# Sequence edits in a two-helix minibinder against a CZB domain-containing protein

The target was a CZB domain-containing protein from Azonexaceae.

Target sequence: MALNSIDQAILAHHTWVVRFQTAIQGVNRESFNLASARDDTACALGRWLDTPASLALLGPDASQEIKVLHKTFHEIAGDLAEKINRQDALDELELLLGEFENLSGQLVQLLRLAKRRMP

Starting binder sequence: MSKKEKRKKRLKRAMRIHEKMHEENREIILEAIEEDPEYTEEYEELLEELKEDYRKGMKQLRKKLKKV

The two are predicted to dock like this:
């Protein structure tokens, strides 16, 4: 994989947004793995954020802000996966998905700013 | 707004988000090609995978929109 860690993270998190949007429309409505969706430490971004290299690049304030948003992203992803698997009402799913999309946008924006600091 | 109109609006929104994510991913990969041209073949393979996934997803959404 030739992509840097930040680009890989953006692609991966865009994929989560698309997966949930298509799932609520009945496209590719396979069961979600709730443990995987909720676990921020199992994804590549979560692992990268725990490295000394990421802390050196980001600094403590940006590192902490991205970690908080990323953890919240996965908490909401887990909630969405659970509700989709239970076939909860579309209005409830759309409200939570709107929050998820907004959070994803904030996380991606911070990642893009961090990318500008990379050599 | 009727149930039918709500369903169409939801599907069109899903299509717009799918397109936005695809366009952003495409921009990331094209920029990576400019920065690291020695990896162009690997990046072009990734672009084709993303394009195929996008095409399949949009086709499915269009089918559902027609049935509304």

All structures and outcomes below came from a structure prediction model, not from measurement, and real binding may differ.

## Helix 1 opposite Q25 and H14

Trial 1 placed R7T/M21H on the starting design, which served as the first parent sequence. R7T/M21H was predicted to weaken binding to the target by a large margin, so neither edit was kept. Binder R7, near the start of helix 1, had hydrogen-bonded to target Q25, including its backbone; T7 made no steady contact. Further along the helix, M21 had packed on target H14 and V18, and H21 packed on H14 and V17 instead. The shorter, uncharged T7 probably could not replace the arginine's hydrogen bonds, though the two edits were not separated.

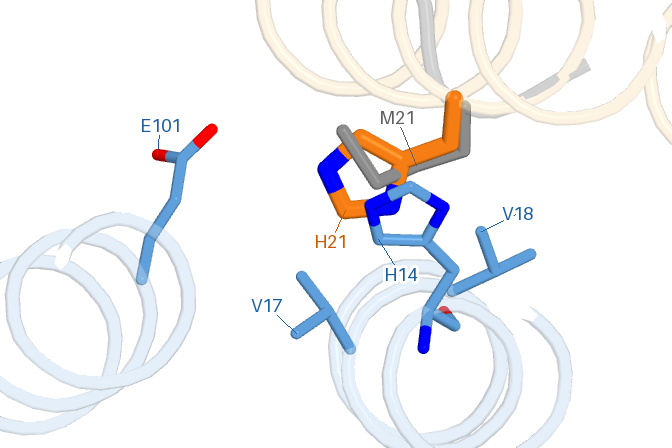
Close-up of M21H, with the old side chain in gray, the new one in orange and target residues H14, V17, V18 and E101 in blue. In every panel, a dashed line is a polar contact in that particular model; a bond that most other predictions lack is treated as absent in the text.

Trial 2 combined R7V/A14E/N25K. Note re R7V/A14E/N25K: predicted affinity for the target fell far below that of the parent sequence, which stayed in place. All three positions lie on helix 1. In the parent, R7 hydrogen-bonded to target Q25, A14 packed on the same glutamine, and N25 packed on target L11 and H14 while hydrogen-bonding to H14. The model gave no reliable placement for the edited binder, so its new contacts could not be read. One plausible factor was the loss of polar groups matched to Q25 and H14, but no single edit could be blamed.

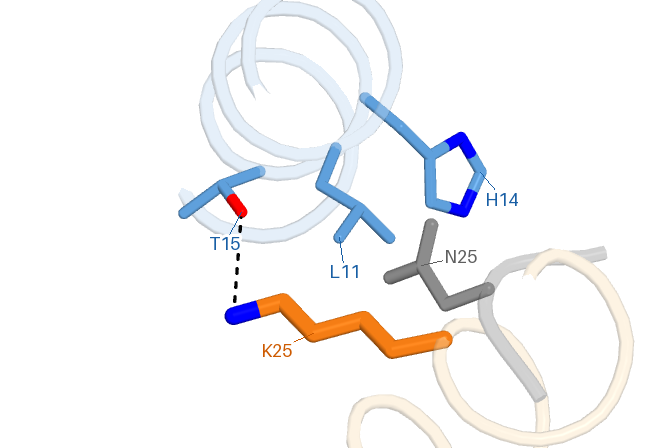
Close-up of N25K with target residues L11, H14 and T15.

Trial 3 made a single edit, N25T. In the model, the binder bearing N25T stuck to the target far worse than the parent sequence, and the edit was dropped. T25 still packed on target H14 and hydrogen-bonded to it, but the packing on target L11 was gone. The whole binder also shifted: R7 lost its hydrogen bonds to Q25, while R13 gained a salt bridge with target E94 and E31 gained one with target R112. Threonine is smaller than asparagine and branched close to the backbone, so it probably did not fill the same space. The new salt bridges evidently did not make up the difference.

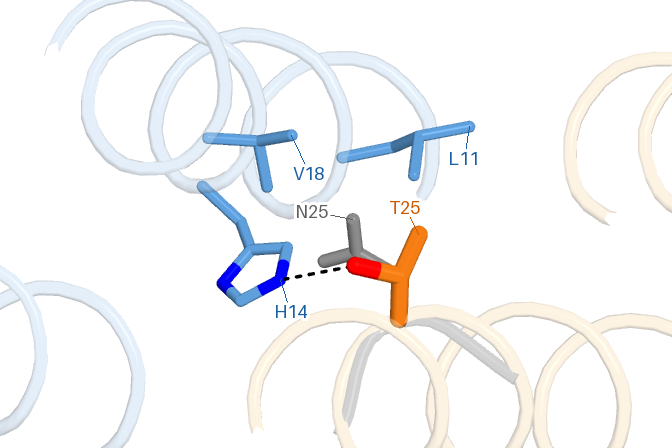
Close-up of N25T with the old binder laid onto the new pose, showing target residues L11, H14 and V18.

## Helix 2, the loop and the target's first residues

Trial 4 combined E42D/Y43F/L61M, all on helix 2. E42D/Y43F/L61M was predicted to weaken binding to the target, and the parent sequence was retained. F43 kept the packing of Y43 on target A2 and L3, and position 42 had only a marginal contact before and after. The clearer change was at position 61, where L61 had packed on target Q25 and M61 only grazed V27. Binder K64 also lost its packing on V27. Methionine's more flexible side chain may have settled less well there, but the edits were not tested apart.

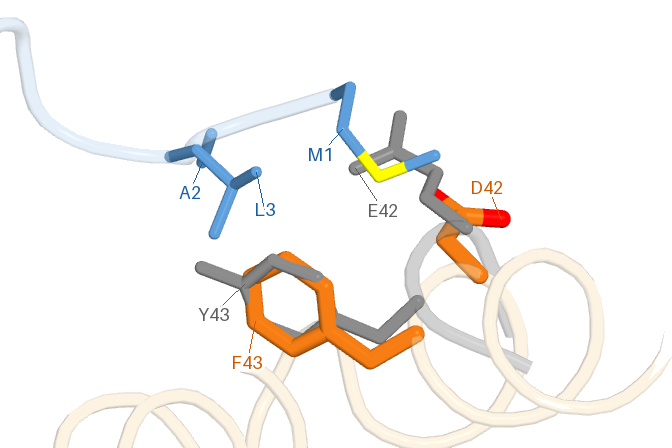
Close-up of Y43F and E42D with target residues M1, A2 and L3.

Trial 5 returned to helix 1 with N25L alone. Note re N25L: computed affinity for the target was much weaker than the parent's, and N25 stayed. In the parent, N25 both packed on target L11 and H14 and hydrogen-bonded to H14. The model could not place the leucine version with confidence, so no replacement contacts could be described. Leucine could still have met L11, but it cannot hydrogen-bond through its side chain, which probably left H14 without its polar partner.

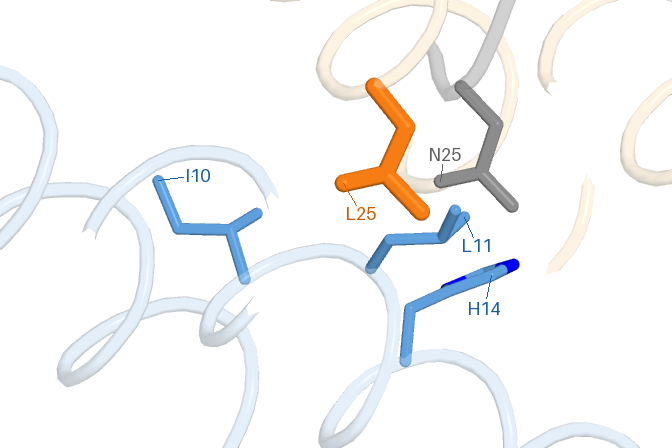
Close-up of N25L with target residues I10, L11 and H14.

Trial 6 made the edit D36R in the loop between the helices. The binder bearing D36R was predicted to stick to the target better than the parent sequence, so R36 was carried forward. D36 had made no steady contact with the target. R36 reached target A2, though only marginally, and binder L46 on helix 2 gained packing on target L3. Arginine's longer side chain probably let this loop position reach the target's first residues. Contacts this slight explained the gain only in part.

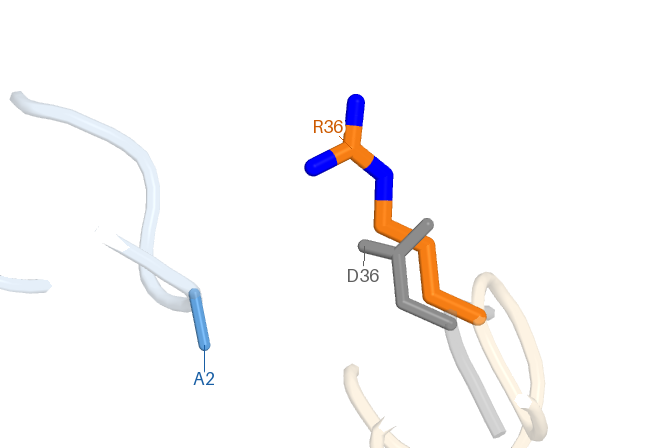
Close-up of D36R with target residue A2.

## Along both helices, from E101 to V27

Trial 7 added I17Y/V68A to the new parent sequence. I17Y/V68A was predicted to weaken binding to the target by a large margin, and both edits were discarded. I17, midway along helix 1, had packed on target Q21 and E101. Y17 kept those contacts and added V17, yet A14 nearby lost its packing on Q25. V68, at the binder's end, touched nothing steadily before or after, which made I17Y the likelier cause. The bulk of tyrosine may have disturbed its neighbors, although its own contacts looked sound.

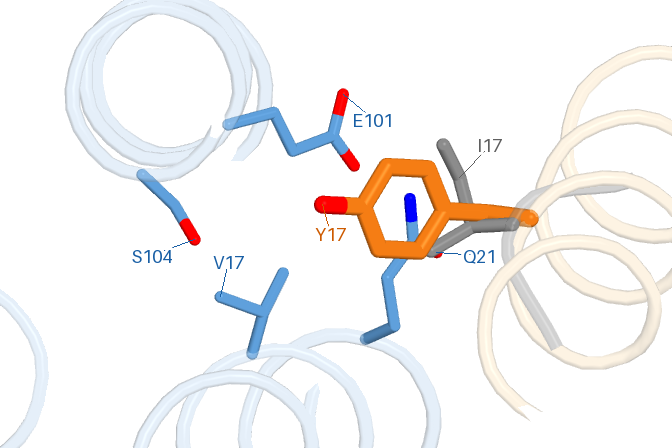
Close-up of I17Y with target residues V17, Q21, E101 and S104.

Trial 8 combined I29W/Y39L/K64T, spread over helix 1, the loop and helix 2. Note re I29W/Y39L/K64T: modelled affinity for the target dropped far below the parent's, and none of the edits was kept. I29 had packed on target L3, Y39 on target A2 and K64 on target V27; all three replacements lost steady contact. I28 also lost its packing on target D7 and L11. A new hydrogen bond from E42 to target N4 did not offset this. Tryptophan may have been too large for the space isoleucine had filled, but the separate contributions remained unknown.

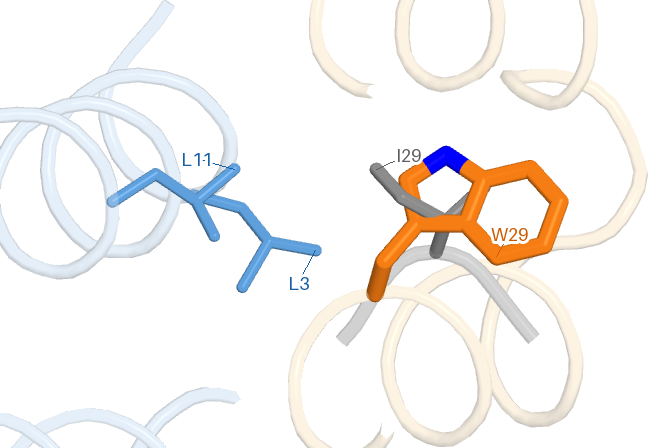
Close-up of I29W with target residues L3 and L11.

Trial 9 paired N25A on helix 1 with K64A on helix 2. The binder bearing N25A/K64A was predicted to stick to the target far worse than the parent sequence, which was kept. A25 lost both the packing on target H14 and the hydrogen bond to it, leaving only a faint contact with L11. A64 likewise had only a slight touch on target V27, where K64 had packed. Binder L61 also came away from Q25. Alanine is small and has no polar side-chain group, so it probably could do neither of asparagine's jobs at position 25.

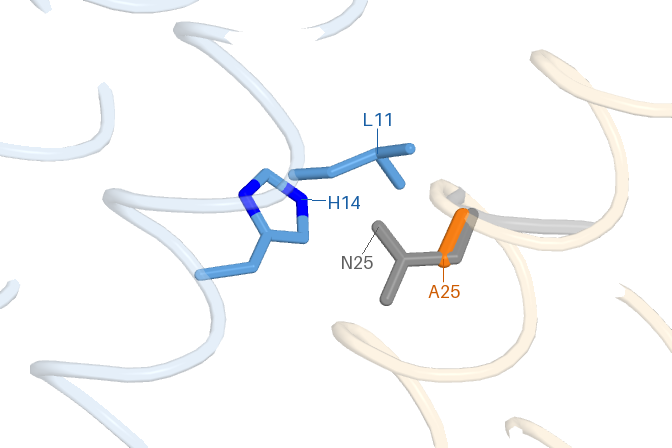
Close-up of N25A with target residues L11 and H14.

Trial 10 joined E27R on helix 1 to L61M on helix 2. E27R/L61M was predicted to weaken binding to the target, so the parent sequence stood. E27 had been within slight reach of target R112, and R27 made no steady contact. M61 again exchanged packing on target Q25 for a marginal touch on V27, as it had in trial 4. Placing a positive charge near R112 was probably unfavorable, but the lost packing at position 61 could have mattered as much.

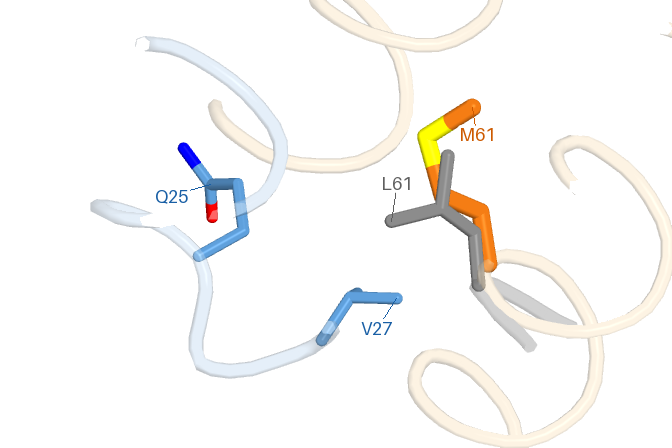
Close-up of L61M with target residues Q25 and V27.

Trial 11 combined N25T on helix 1 with Y43L on helix 2. Note re N25T/Y43L: predicted affinity for the target was far weaker than the parent's, and both edits were set aside. L43 kept the packing on target A2 and L3 but lost the tyrosine's hydrogen bond to the backbone of A2. This time T25 packed on target L11 and lost H14 altogether. R10 also lost its salt bridge with target D91. Since N25T alone had been strongly unfavorable in an earlier parent, it was the likelier source of the loss, and Y43L could not be judged here.

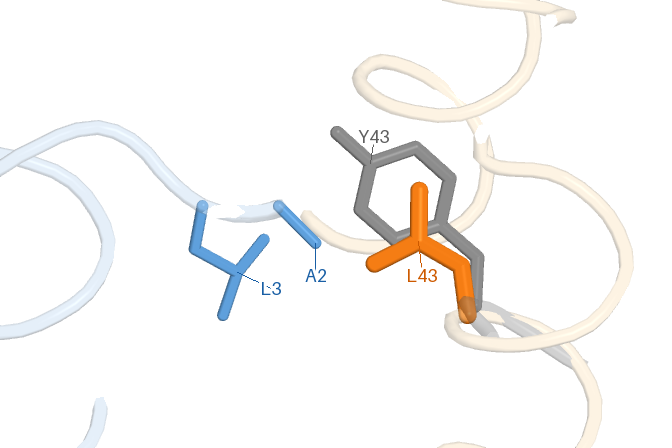
Close-up of Y43L with target residues A2 and L3.

Trial 12 made the single edit Q60G on helix 2. The binder bearing Q60G was predicted to stick to the target about as well as the parent sequence, and the edit was not carried forward. Q60 had packed on target V27, whereas G60 hardly met it. Elsewhere, K64 gained packing on target G26 and A14 gained it on Q21, while I17 let go of Q21. Glycine has no side chain to pack, so the loss at position 60 was unsurprising; the gains nearby may have balanced it.

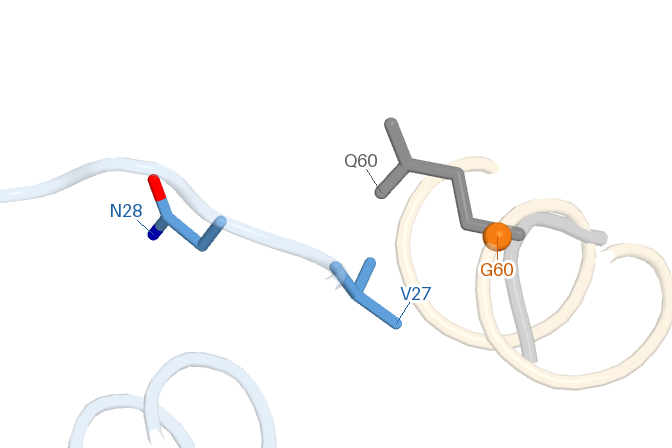
Close-up of Q60G with target residues V27 and N28.

## E24 and E31 beside H14 and K115

Trial 13 combined A14I/E24L on helix 1. A14I/E24L was predicted to weaken binding to the target by a large margin, and neither edit was adopted. A14 had packed on target Q25, while E24 had packed on target H14 and hydrogen-bonded to it. The model found no dependable placement for the edited binder, so the new side chains' contacts could not be compared. Leucine cannot supply the side-chain hydrogen bond that glutamate made, which may have contributed, but the extra bulk of I14 was an equally open explanation.

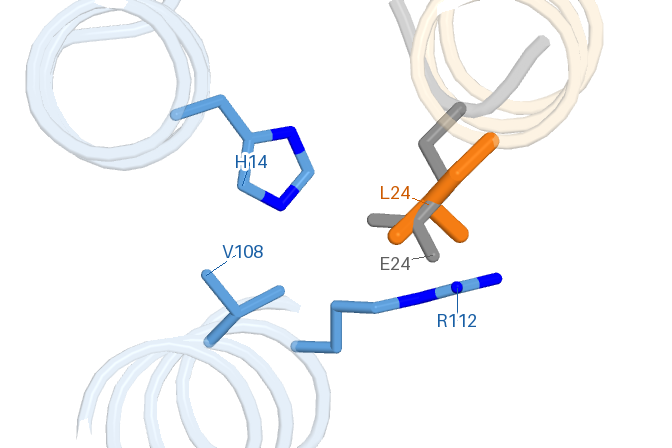
Close-up of E24L with target residues H14, V108 and R112.

Trial 14 combined E24M/E31I, also on helix 1. Note re E24M/E31I: computed affinity for the target was much weaker than the parent's, and the glutamates were retained. E24 had hydrogen-bonded to target H14, and E31 had formed a salt bridge with target K115. Once more the placement was too uncertain to read. Both edits replaced a negative charge with an apolar side chain, so the loss of polar and charged pairing was a reasonable inference, without showing which position mattered more.

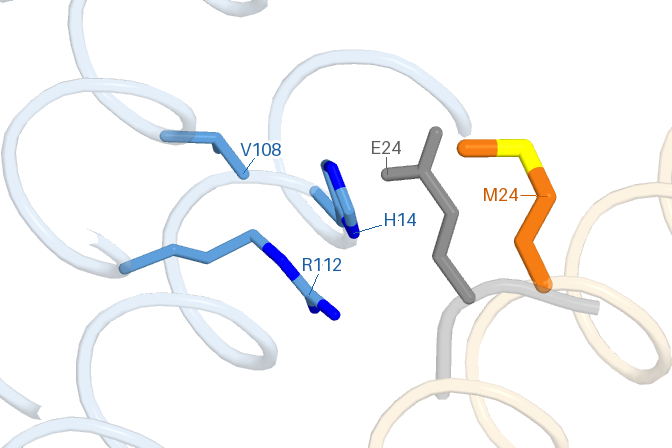
Close-up of E24M with target residues H14, V108 and R112.

## The helix 1 face and its helix 2 neighbors

Trial 15 combined I17T on helix 1 with Y43L/G57N on helix 2. The binder bearing I17T/Y43L/G57N was predicted to stick to the target better than the parent sequence, and all three edits were carried forward. T17 only brushed target V17, Q21 and E101, where isoleucine had packed on Q21 and E101. L43 kept its packing on target A2 and L3 without the tyrosine's hydrogen bond. N57 packed on target T22, where G57 had made no steady contact, and R36 gained a hydrogen bond to the backbone of target M1. The side chain added at position 57 probably helped, but the gain belonged to the set.

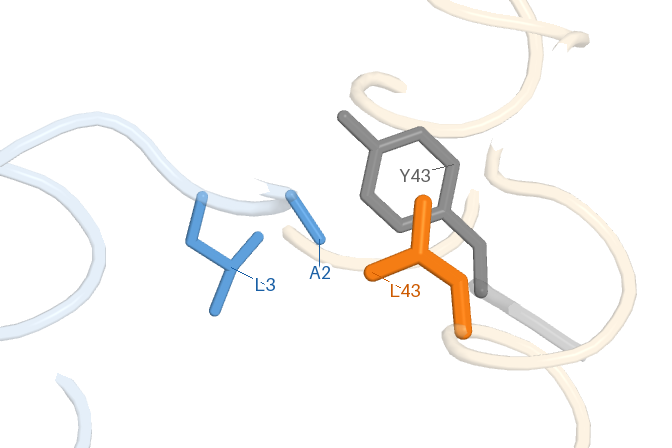
Close-up of Y43L with target residues A2 and L3.

Trial 16 placed A14S/R36K on this new parent sequence. A14S/R36K was predicted to leave binding to the target about unchanged, and neither edit was kept. S14 held the alanine's packing on target Q21 and Q25 and added a hydrogen bond to Q21. In the loop, K36 kept the hydrogen bond to the backbone of target M1. Serine is nearly as small as alanine, and lysine shares arginine's positive charge, so the near-neutral result seemed reasonable.

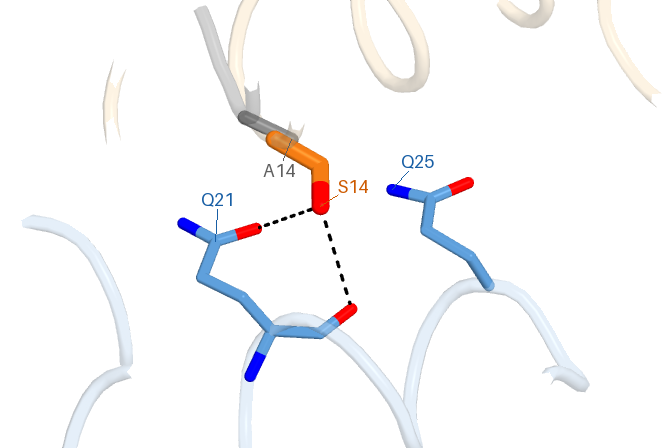
Close-up of A14S with target residues Q21 and Q25.

Trial 17 made the single edit L11N on helix 1. Note re L11N: predicted affinity for the target was weaker than the parent's, and L11 was retained. The leucine had packed on target Q25, while N11 came only marginally near it. Asparagine is smaller and more polar than leucine, so it probably offered less apolar surface to lie against the glutamine. Its capacity for hydrogen bonding brought no such bond in the model.

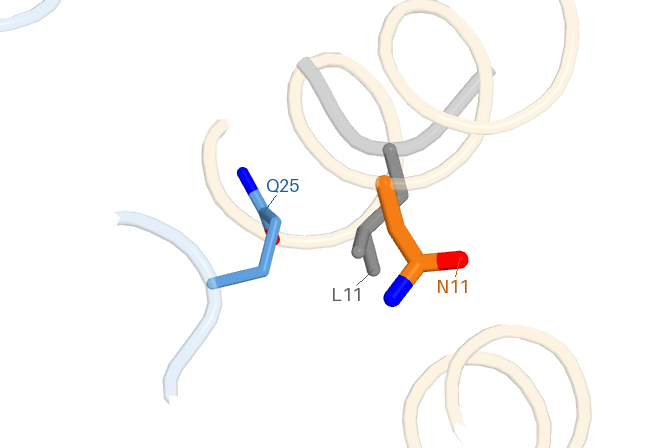
Close-up of L11N with target residue Q25.

Trial 18 combined R7K/I28N on helix 1. The binder bearing R7K/I28N was predicted to stick to the target far worse than the parent sequence, which remained in place. K7 kept the positive charge but lost the hydrogen bonds to target Q25. I28 had packed on target D7, I10 and L11; N28 gave that up for a hydrogen bond to target R112. Binder I29 also lost its packing on target L3. Putting a polar side chain against I10 and L11 was probably costly, but the loss at position 7 could not be separated from it.

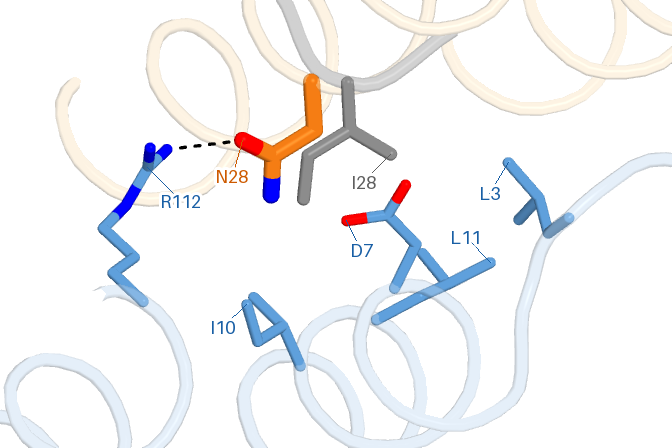
Close-up of I28N with target residues L3, D7, I10, L11 and R112.

Trial 19 combined H18L on helix 1 with Q60G on helix 2. H18L/Q60G was predicted to strengthen binding to the target, and both edits were carried forward. L18 packed on target V18 and Q21, as H18 had. G60 again reduced the contact with target V27 to a marginal one, and K64 lost its packing on Q25. Leucine is more apolar than histidine and probably suited V18 better. Q60G alone had been close to neutral in an earlier parent, which pointed toward H18L without proving it.

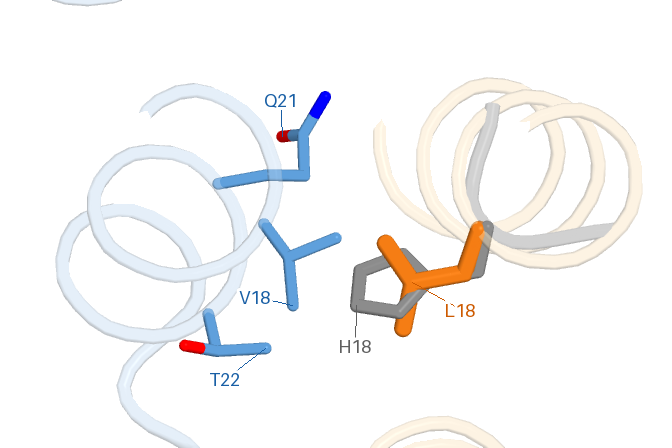
Close-up of H18L with target residues V18, Q21 and T22.

## The overall best design

The best design overall was the one from trial 19, carrying D36R/I17T/Y43L/G57N/H18L/Q60G. It was predicted to bind far better than the starting design.

Final binder sequence: MSKKEKRKKRLKRAMRTLEKMHEENREIILEAIEERPEYTEELEELLEELKEDYRKNMKGLRKKLKKV

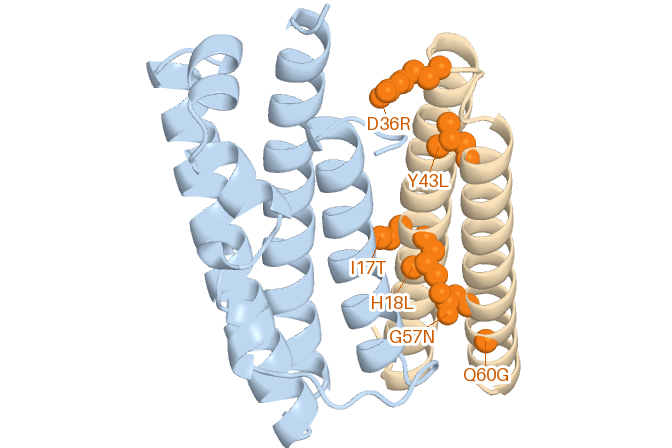
The whole final complex, with the target in pale blue, the binder in pale orange and the side chains that differ from the start as orange spheres.

## What this target wants from a binder

The predictions favored a helix 1 that met the target with polar and apolar side chains in set places. N25 was the clearest case. Threonine and leucine were each strongly unfavorable alone, and lysine and alanine fared badly in combinations. Asparagine paired a hydrogen bond to target H14 with packing on L11, and no replacement was modelled doing both.

R7 hydrogen-bonded to target Q25, and threonine, valine and lysine all appeared in much weaker designs, always with other edits. E24 toward H14 and E31 toward K115 likewise seemed best left as glutamates, though neither was tested alone. R10 and R13 faced acidic target residues, D91 and E101, in the final model, which suited their positive charge.

Apolar side chains were favored at position 11, against Q25, and probably at 28, against I10 and L11. Leucine at 18 was part of a gain. Position 14 tolerated serine, while glutamate and isoleucine occurred only in poor combinations. At 17, threonine belonged to a successful set and tyrosine to a poor one, which hinted at a limit on bulk.

On helix 2, leucine was favored over methionine at 61, with some doubt because other edits were always present. Leucine at 43 and asparagine at 57 came in together with a gain, and glycine at 60 was tolerated. In the loop, arginine at 36 was favored over aspartate, and lysine appeared to serve about as well.

The edits to avoid, on these predictions, were those that took the hydrogen-bonding side chain from position 25 or the apolar one from position 11. New contacts elsewhere did not reliably make up for such losses.